# Designing a minibinder for NosL

The target is NosL from Sutterellaceae: MNSTGHYRRMLCAAGAAGLVLTLTGCSEKSEVPVKPVVLGAHDRCALCGMVITNYEGPKAELFLKGVAEPVKFCSGRDAFTFALQPENARRLTGFFVQSADTDPKAPVTAESFLDARKAFFVVGGRFEGVMGAEPAAFADKTAAEKFIQAWGGRIVRFEEVTLEAL

Starting binder: QFKLLKKKSKKEKIIENFEILIMNFIMFIKFRKEYKKAKKKLNKHIQEGGDDDEEIEDEYFFAKSKYKTSLYKLKNSIRKFIKLVA

A model of the two together, with the target as the first chain:
């Protein structure tokens, strides 16, 4: 049995030694905080290539495993389109979207972004953003309900936003 | 910062969707080219017996991510355009 080499018992010993080395050499990987960044005047949308700050509407930033810089988008629509691809969904480590309440004339700063995973979204109303149908994001349900009174639509959570709604 | 949806003529919708289709095609070609380049770089590194290189792998996966998304956008815009002109 051991002479056939089908199962190598030595993997356990190598694994143990490797683990010890990794523990001493591995970072105390303090979680690198994923935070949205200020959008500069030359930042371009990852999907459409337009200069993001030339257009009104909520902006978005994604973080992916293995990509140090945030992936920047001119709209929540484009950000969700990217994030909902299976290859990207598995690697998503952060998703930030500006609130629909954000002053469109204010500079885009880190403080204007919501964690999309905790936000409320309005879809399907009588409104569109810069790229078309926009999932309008809100920090709380009351704000989303007030928006629906003016614009229509329905409230969904992050996990309920679908490509068909875009 | 939102626009109320307005009715557009069929002709206006067709022109607008054709413009979107062209933009998506251009971006698809760009990202396909970048993806092929990143894949070739990764394959060459492996062929030369190089160690695992996290940077080369991350470039490959990010290029693949953009390529796959651009392909989806292109297919979707083609579908919409065909539906409008049918």
């Amino acid at each position: 049995m051991n002479s056939t080499g089908h199962y190598r018992r030595m993997l356990c010993a190598a694994g143990a030694a490797g683990l010890v080395l990794t523990l001493t050499g591995c970072s105390e990987k303090s979680e690198v905080p994923v935070k949205p960044v200020v959008l500069g005047a030359h930042d371009r949308c990852a999907l459409c290539g337009m200069v993001i700050t030339n257009y009104e509407g909520p902006k978005a930033e994604l973080f992916l495993k293995g990509v140090a810089e945030p992936v920047k988008f001119c709209s929540g629509r484009d950000a969700f389109t990217f994030a909902l691809q299976p290859e990207n969904a598995r690697r998503l480590t952060g998703f930030f979207v500006q609130s629909a309440d954000t002053d469109p004339k204010a500079p885009v700063t880190a403080e204007s972004f919501l964690d999309a995973r905790k936000a409320f979204f309005v879809v399907g109303g009588r409104f569109e953003g810069v790229m078309g149908a926009e999932p309008a994001a809100f920090a709380d349900k009351t704000a989303a309900e007030k928006f629906i009174q003016a614009w229509g639509g329905r409230i969904v959570r992050f996990e309920e936003v679908t490509l068909e709604a875009l | 910062q939102f626009k109320l949806l307005k009715k557009k003529s069929k002709k206006e919708k067709i022109i607008e969707n054709f413009e979107i289709l062209i933009m998506n095609f251009i971006m698809f070609i760009k990202f396909r080219k970048e993806y092929k380049k990143a894949k070739k770089k990764l394959n060459k590194h492996i062929q030369e017996g190089g160690d695992d290189d996290e940077e080369i792998e991350d470039e490959y996966f990010f290029a693949k991510s953009k390529y796959k998304t651009s392909l989806y956008k292109l297919k979707n815009s083609i579908r919409k355009f065909i539906k409008l002109v049918a």

Every structure and outcome here is inferred from a computational model, not measured.

## The binder's second helix

Q: What is the predicted effect on binding of arginine in place of Lys66 and tyrosine in place of Lys73?

A: A steep decline, so the starting binder remains the reference, the best design so far. Arg66 hydrogen-bonds to the backbone of the target's Ala46, while Tyr73 trades a salt bridge with the target's Asp78 for hydrogen bonds to Asp78 and Thr81. Neither mutation can be blamed individually.

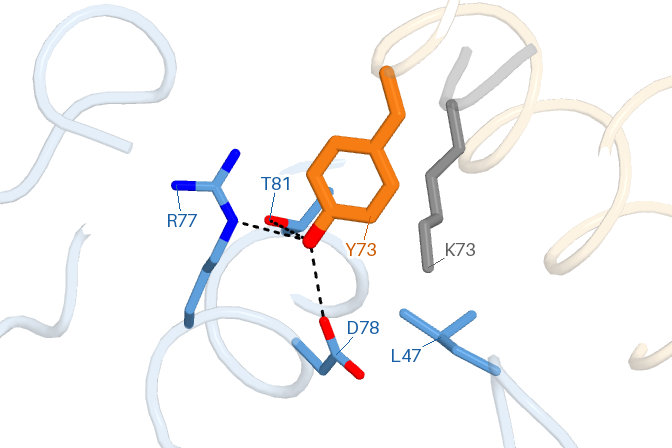
Tyrosine (orange) in place of Lys73 (gray), with the target's Leu47, Arg77, Asp78 and Thr81 in blue. These views use one predicted model apiece and draw its polar contacts as dashes; a bond that most other predictions lack is treated as absent in the text.

Q: With alanine in place of Ser65, is predicted binding weaker or stronger?

A: Stronger, most likely, and Ala65 joins the reference. It gives up serine's hydrogen bond to the target's Asn88 but still rests against Phe82. A small nonpolar group, which also favors helices, may suit that aromatic neighbor better.

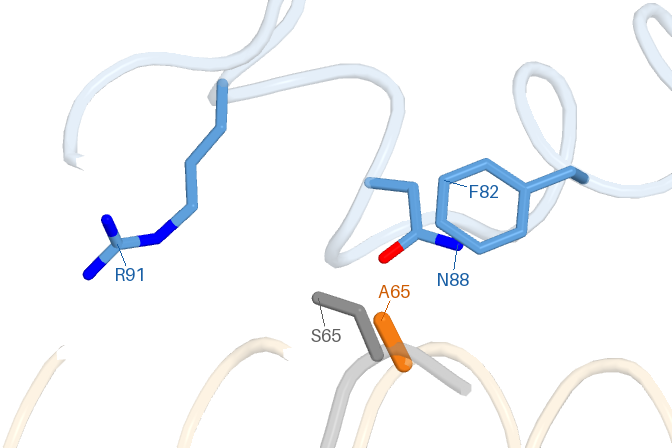
Alanine in place of Ser65, near the target's Phe82, Asn88 and Arg91.

## Contacts from both helices

Q: Would leucine in place of Met27 improve the binder?

A: Probably not; it looks worse. From the first helix, methionine touches the target's Leu47 and Cys48, whereas leucine keeps only Cys48. The longer, unbranched chain seems to fit this loop better.

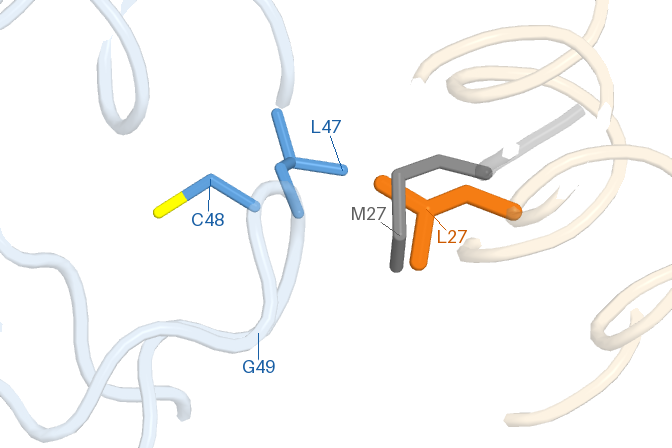
Leucine in place of Met27, near the target's Leu47, Cys48 and Gly49.

Q: Does arginine in place of Lys68 tighten predicted binding?

A: No, it stays about level, and the mutation is set aside. Lysine grazes the target's Gln85 and arginine grazes Glu87, so neither engages firmly here.

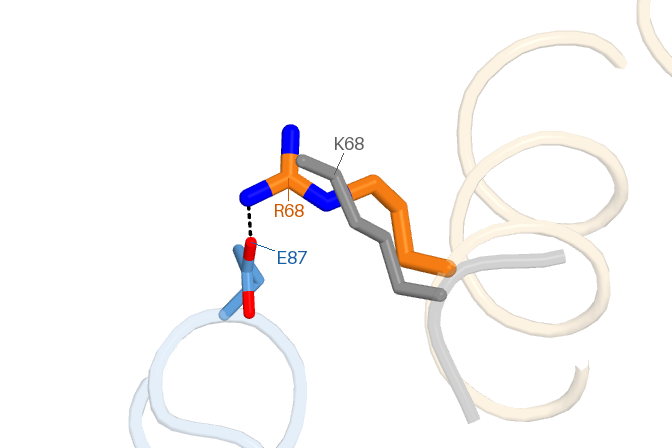
Arginine in place of Lys68, near the target's Glu87.

Q: What binding consequence is expected from lysine in place of Tyr72?

A: A large decline. Tyrosine lies against the target's Thr81, Gln85 and Leu163, and with lysine the model cannot place the binder reliably. A slender, charged chain is presumably a poor substitute for that broad ring.

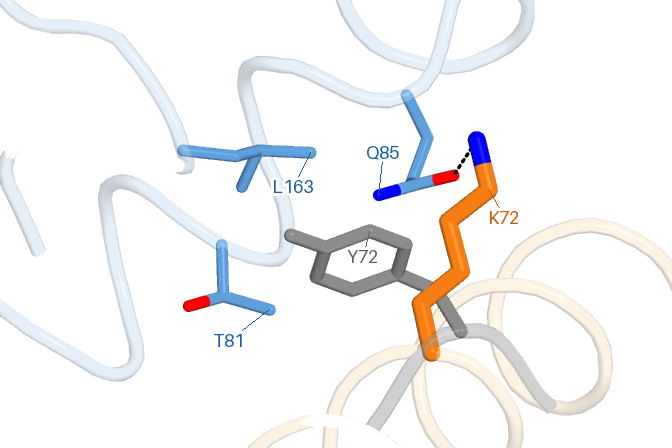
Lysine in place of Tyr72, near the target's Thr81, Gln85 and Leu163.

Q: Would serine in place of Lys73 weaken or strengthen predicted binding?

A: Probably neither, so Lys73 stays. Serine loses the salt bridge to the target's Asp78 and only brushes Leu47 and Thr81. That bridge appears dispensable, so its loss alone is unlikely to explain the first round.

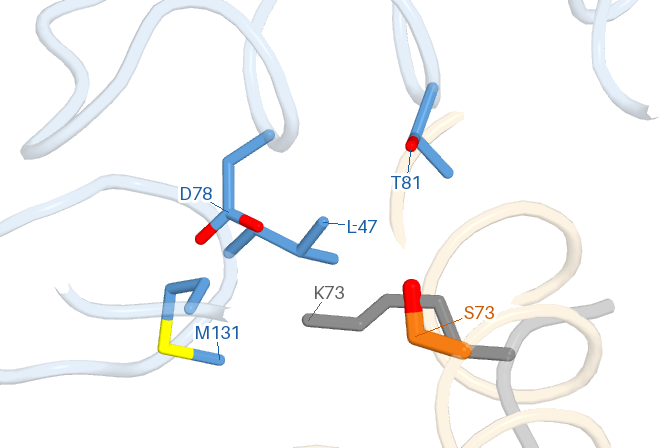
Serine in place of Lys73, near the target's Leu47, Asp78 and Thr81.

Q: Would methionine in place of Phe31 make a better binder?

A: Probably not; the prediction worsens. This first-helix ring leans on the target's Leu47, while methionine finds no lasting contact. Being hydrophobic is apparently not enough.

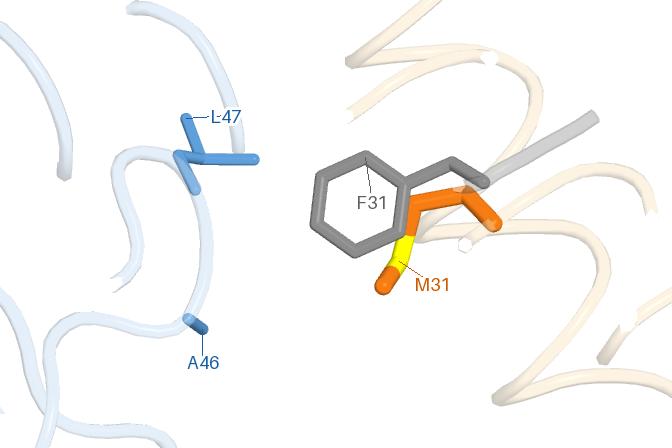
Methionine in place of Phe31, near the target's Ala46 and Leu47.

Q: Does asparagine in place of Asp58 give a tighter modelled complex?

A: No, about equally tight, and Asp58 stays. Both second-helix side chains touch the target's Gly66. Asparagine drops the charge and adds a hydrogen bond to that glycine's backbone, with no evident net benefit.

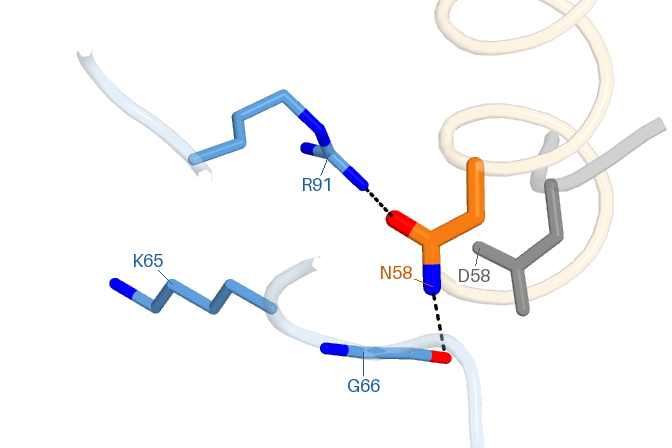
Asparagine in place of Asp58, near the target's Lys65, Gly66 and Arg91.

## The N-terminal loop and first helix

Q: What is the predicted consequence of methionine in place of Leu4 and glutamine in place of Phe31?

A: A sharp decline. In the binder's N-terminal loop, Met4 reaches the target's Trp151, where leucine had no stable partner. Polar Gln31 loses the target's Leu47 and merely skims Ala46. The earlier round at position 31 makes losing the ring a plausible cause, but this pair cannot establish it.

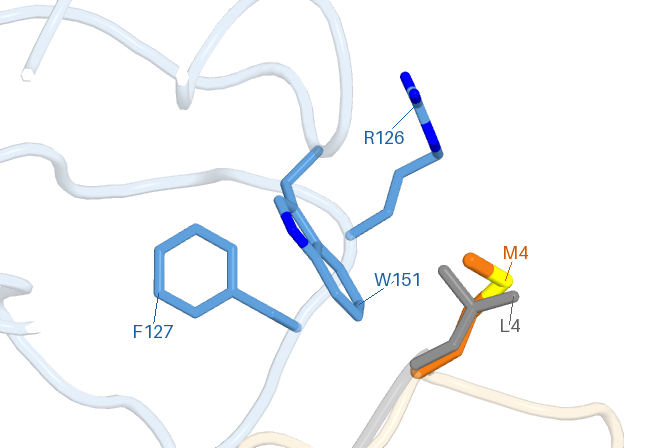
Methionine in place of Leu4, near the target's Arg126, Phe127 and Trp151.

Q: With tryptophan in place of Phe31, is binding expected to be weaker or stronger?

A: Much weaker, most likely, and no trustworthy binding arrangement emerges. The double ring may be too bulky beside the target's Leu47. With methionine also faring worse, phenylalanine's particular shape seems to matter.

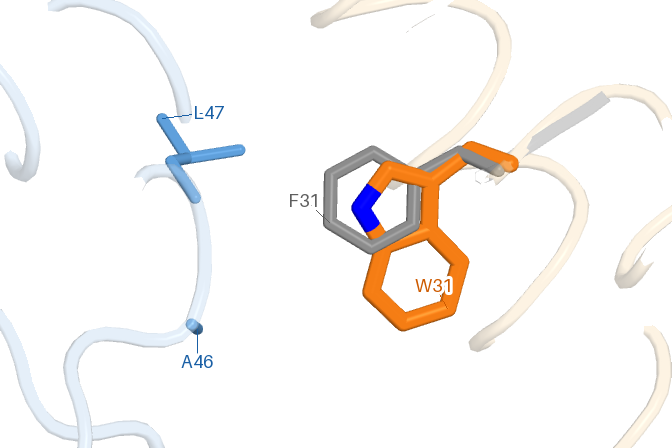
Tryptophan in place of Phe31, overlaid on the reference's pose near the target's Ala46 and Leu47.

Q: Would tyrosine in place of Met23 improve the binder?

A: Probably not; it looks far worse. Methionine only lightly touches the target's Met131, yet tyrosine leaves the binder's position uncertain. The contacts do not explain this, though a rigid ring may lack room.

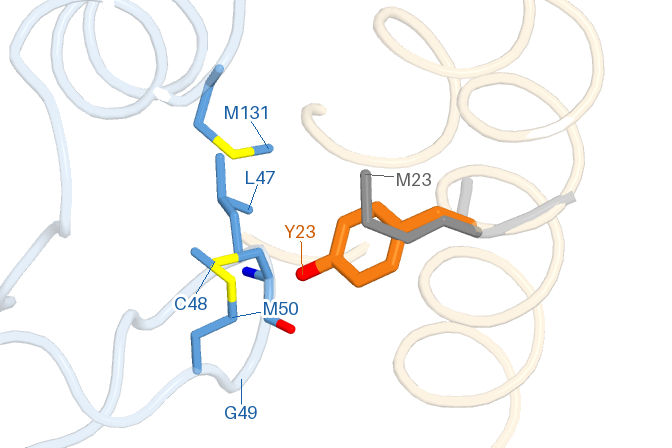
Tyrosine in place of Met23, overlaid on the reference's pose near the target's Cys48, Met50 and Met131.

## The second helix's polar contacts

Q: Do glutamine in place of Lys66 and arginine in place of Lys68 tighten predicted binding?

A: Yes, and both enter the reference. Where the lysines made only glancing contacts, Gln66 hydrogen-bonds to the backbone of the target's Ala46 and rests on Phe82, while Arg68 meets Pro86 and forms a salt bridge with Glu87. Arg68 alone made little difference, which points to Gln66 or to the combination.

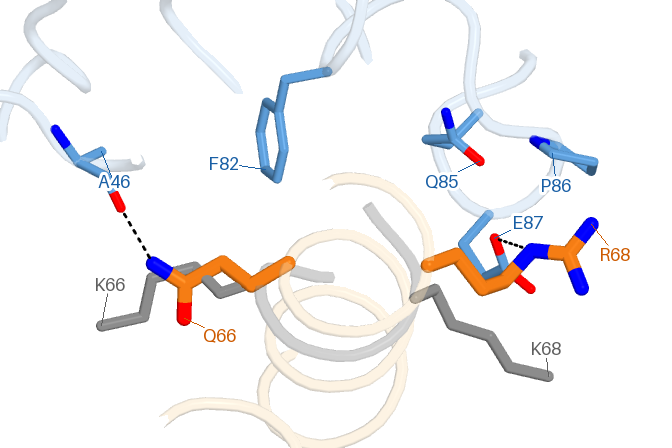
Glutamine in place of Lys66 and arginine in place of Lys68, near the target's Ala46, Phe82, Pro86 and Glu87.

## The first helix along the target's loops

Q: How does modelled binding respond to tryptophan in place of Glu16?

A: It improves, and Trp16 is carried forward. Glutamate had no consistent partner, whereas tryptophan lies against the target's Tyr55 and Val130. The binder's Ile20 also gains contact with the target's Met131. Covering more nonpolar surface probably explains the gain.

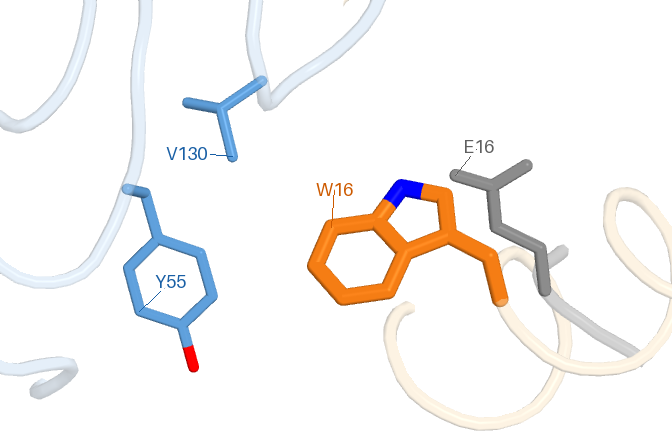
Tryptophan in place of Glu16, near the target's Tyr55 and Val130.

Q: Would histidine in place of Met23 weaken or strengthen predicted binding?

A: Weaken it, most likely. Met23 now nestles among the target's Cys48, Met50 and Met131. Histidine adds a hydrogen bond to the Cys48 backbone but loses Met131, and the binder's Met27 slips off the target's Leu47. This pocket seems to prefer a flexible, nonpolar chain to either ring tried.

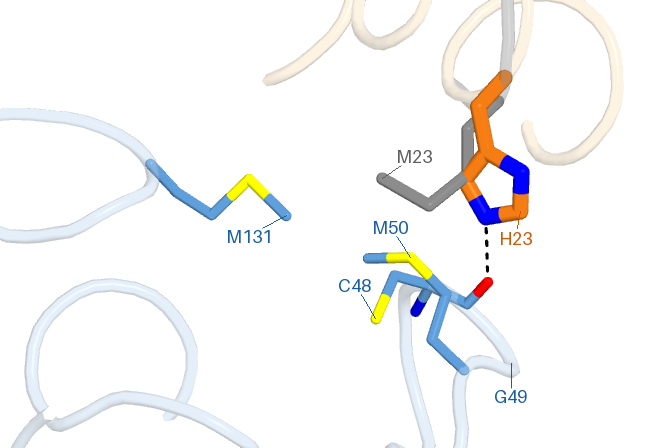
Histidine in place of Met23, near the target's Cys48, Met50 and Met131.

## Hydrophobic positions in both helices

Q: Would histidine in place of Met23, plus methionine in place of Phe62, make a better binder?

A: Probably not; it looks worse. The binder shifts, and His23 retains only its backbone hydrogen bond to the target's Cys48. Phe62, in the second helix, spans the target's Leu64, Val67, Val71 and Phe82, but methionine keeps just the last two. His23 was already unfavorable, leaving Met62's share unclear.

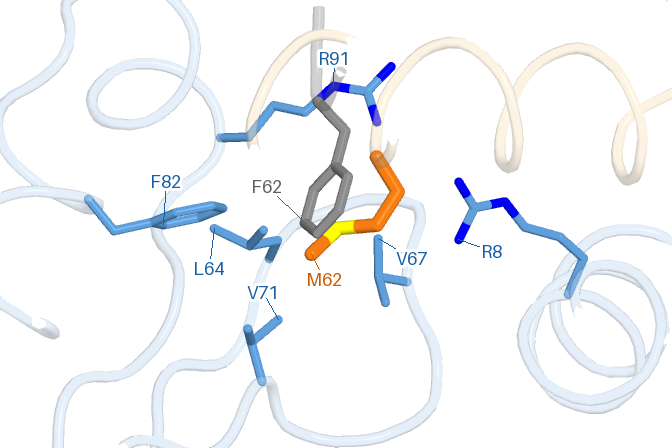
Methionine in place of Phe62, near the target's Leu64, Val67, Val71 and Phe82.

Q: Do leucine in place of Ile20 and methionine in place of Phe62 tighten predicted binding?

A: No, they loosen it. Leu20 preserves isoleucine's contact with the target's Met131, while Met62 again misses Leu64 and Val67. The binder's Glu54 also loses its salt bridge to the target's Lys65. This round cannot separate the two mutations.

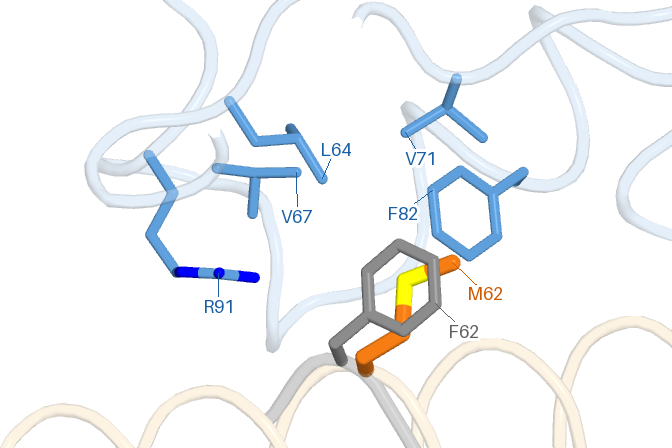
Methionine in place of Phe62, with the target's Leu64, Val67, Val71 and Arg91.

Q: What is the predicted effect of methionine in place of Phe62 alone?

A: A decline. The target's Leu64 and Val67 again drop out of reach, suggesting that this hydrophobic patch needs the ring's breadth. This mutation could account for the previous round without any harm from Leu20.

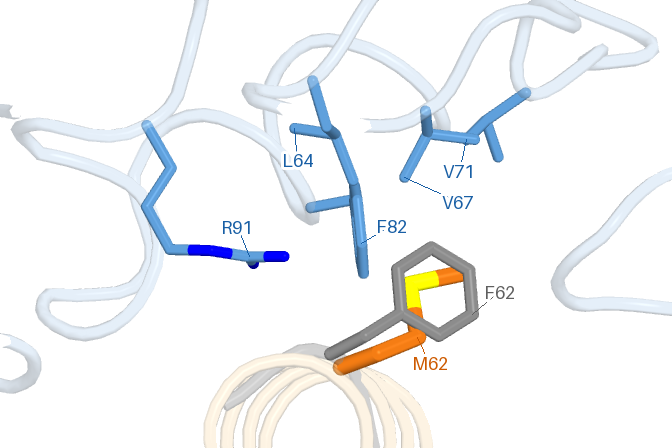
Methionine in place of Phe62, beside the target's Leu64, Val67, Val71 and Phe82.

Q: With lysine in place of Ile29, is predicted binding weaker or stronger?

A: Probably neither, so Ile29 stays. Neither side chain at this first-helix position holds a contact with the target, which likely explains why a new charge matters so little.

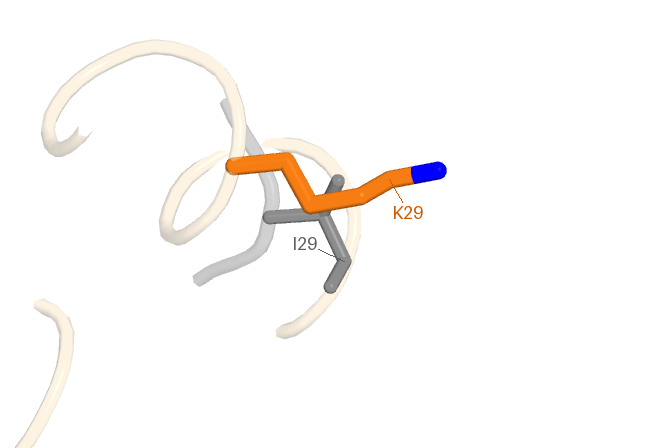
Lysine in place of Ile29, with no target residue close enough to draw.

## The whole interface

The best design carries Trp16, Ala65, Gln66 and Arg68, and is predicted to bind far better than the starting one: QFKLLKKKSKKEKIIWNFEILIMNFIMFIKFRKEYKKAKKKLNKHIQEGGDDDEEIEDEYFFAKAQYRTSLYKLKNSIRKFIKLVA

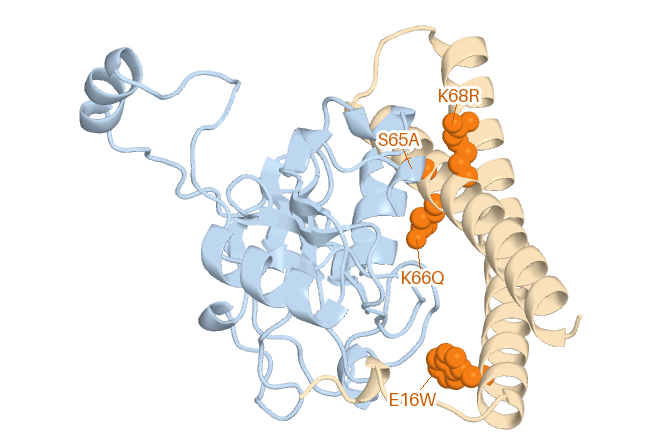
The final complex, with the target pale blue, the binder pale orange and mutated side chains as orange spheres.

Against NosL, the predictions favor well-fitted hydrophobic side chains. On the binder's first helix, they favor tryptophan at 16 for the target's Tyr55 and Val130, flexible methionines at 23 and 27 around the target's Cys48, and phenylalanine at 31 for the target's Leu47.

On the second helix, they favor aromatic rings at 62 and 72, covering the target's Leu64 patch and Leu163 respectively. Small, nonpolar alanine suits 65, beside the target's Phe82, and Gln66 with Arg68 supplies polar links to the target's Ala46 and Glu87. Positions 29, 58 and 73 each tolerate the single substitution tried.

The modelled results argue against tyrosine or histidine at 23, leucine at 27, methionine or tryptophan at 31, methionine at 62 and lysine at 72. They also warn against trading nonpolar packing for an extra hydrogen bond.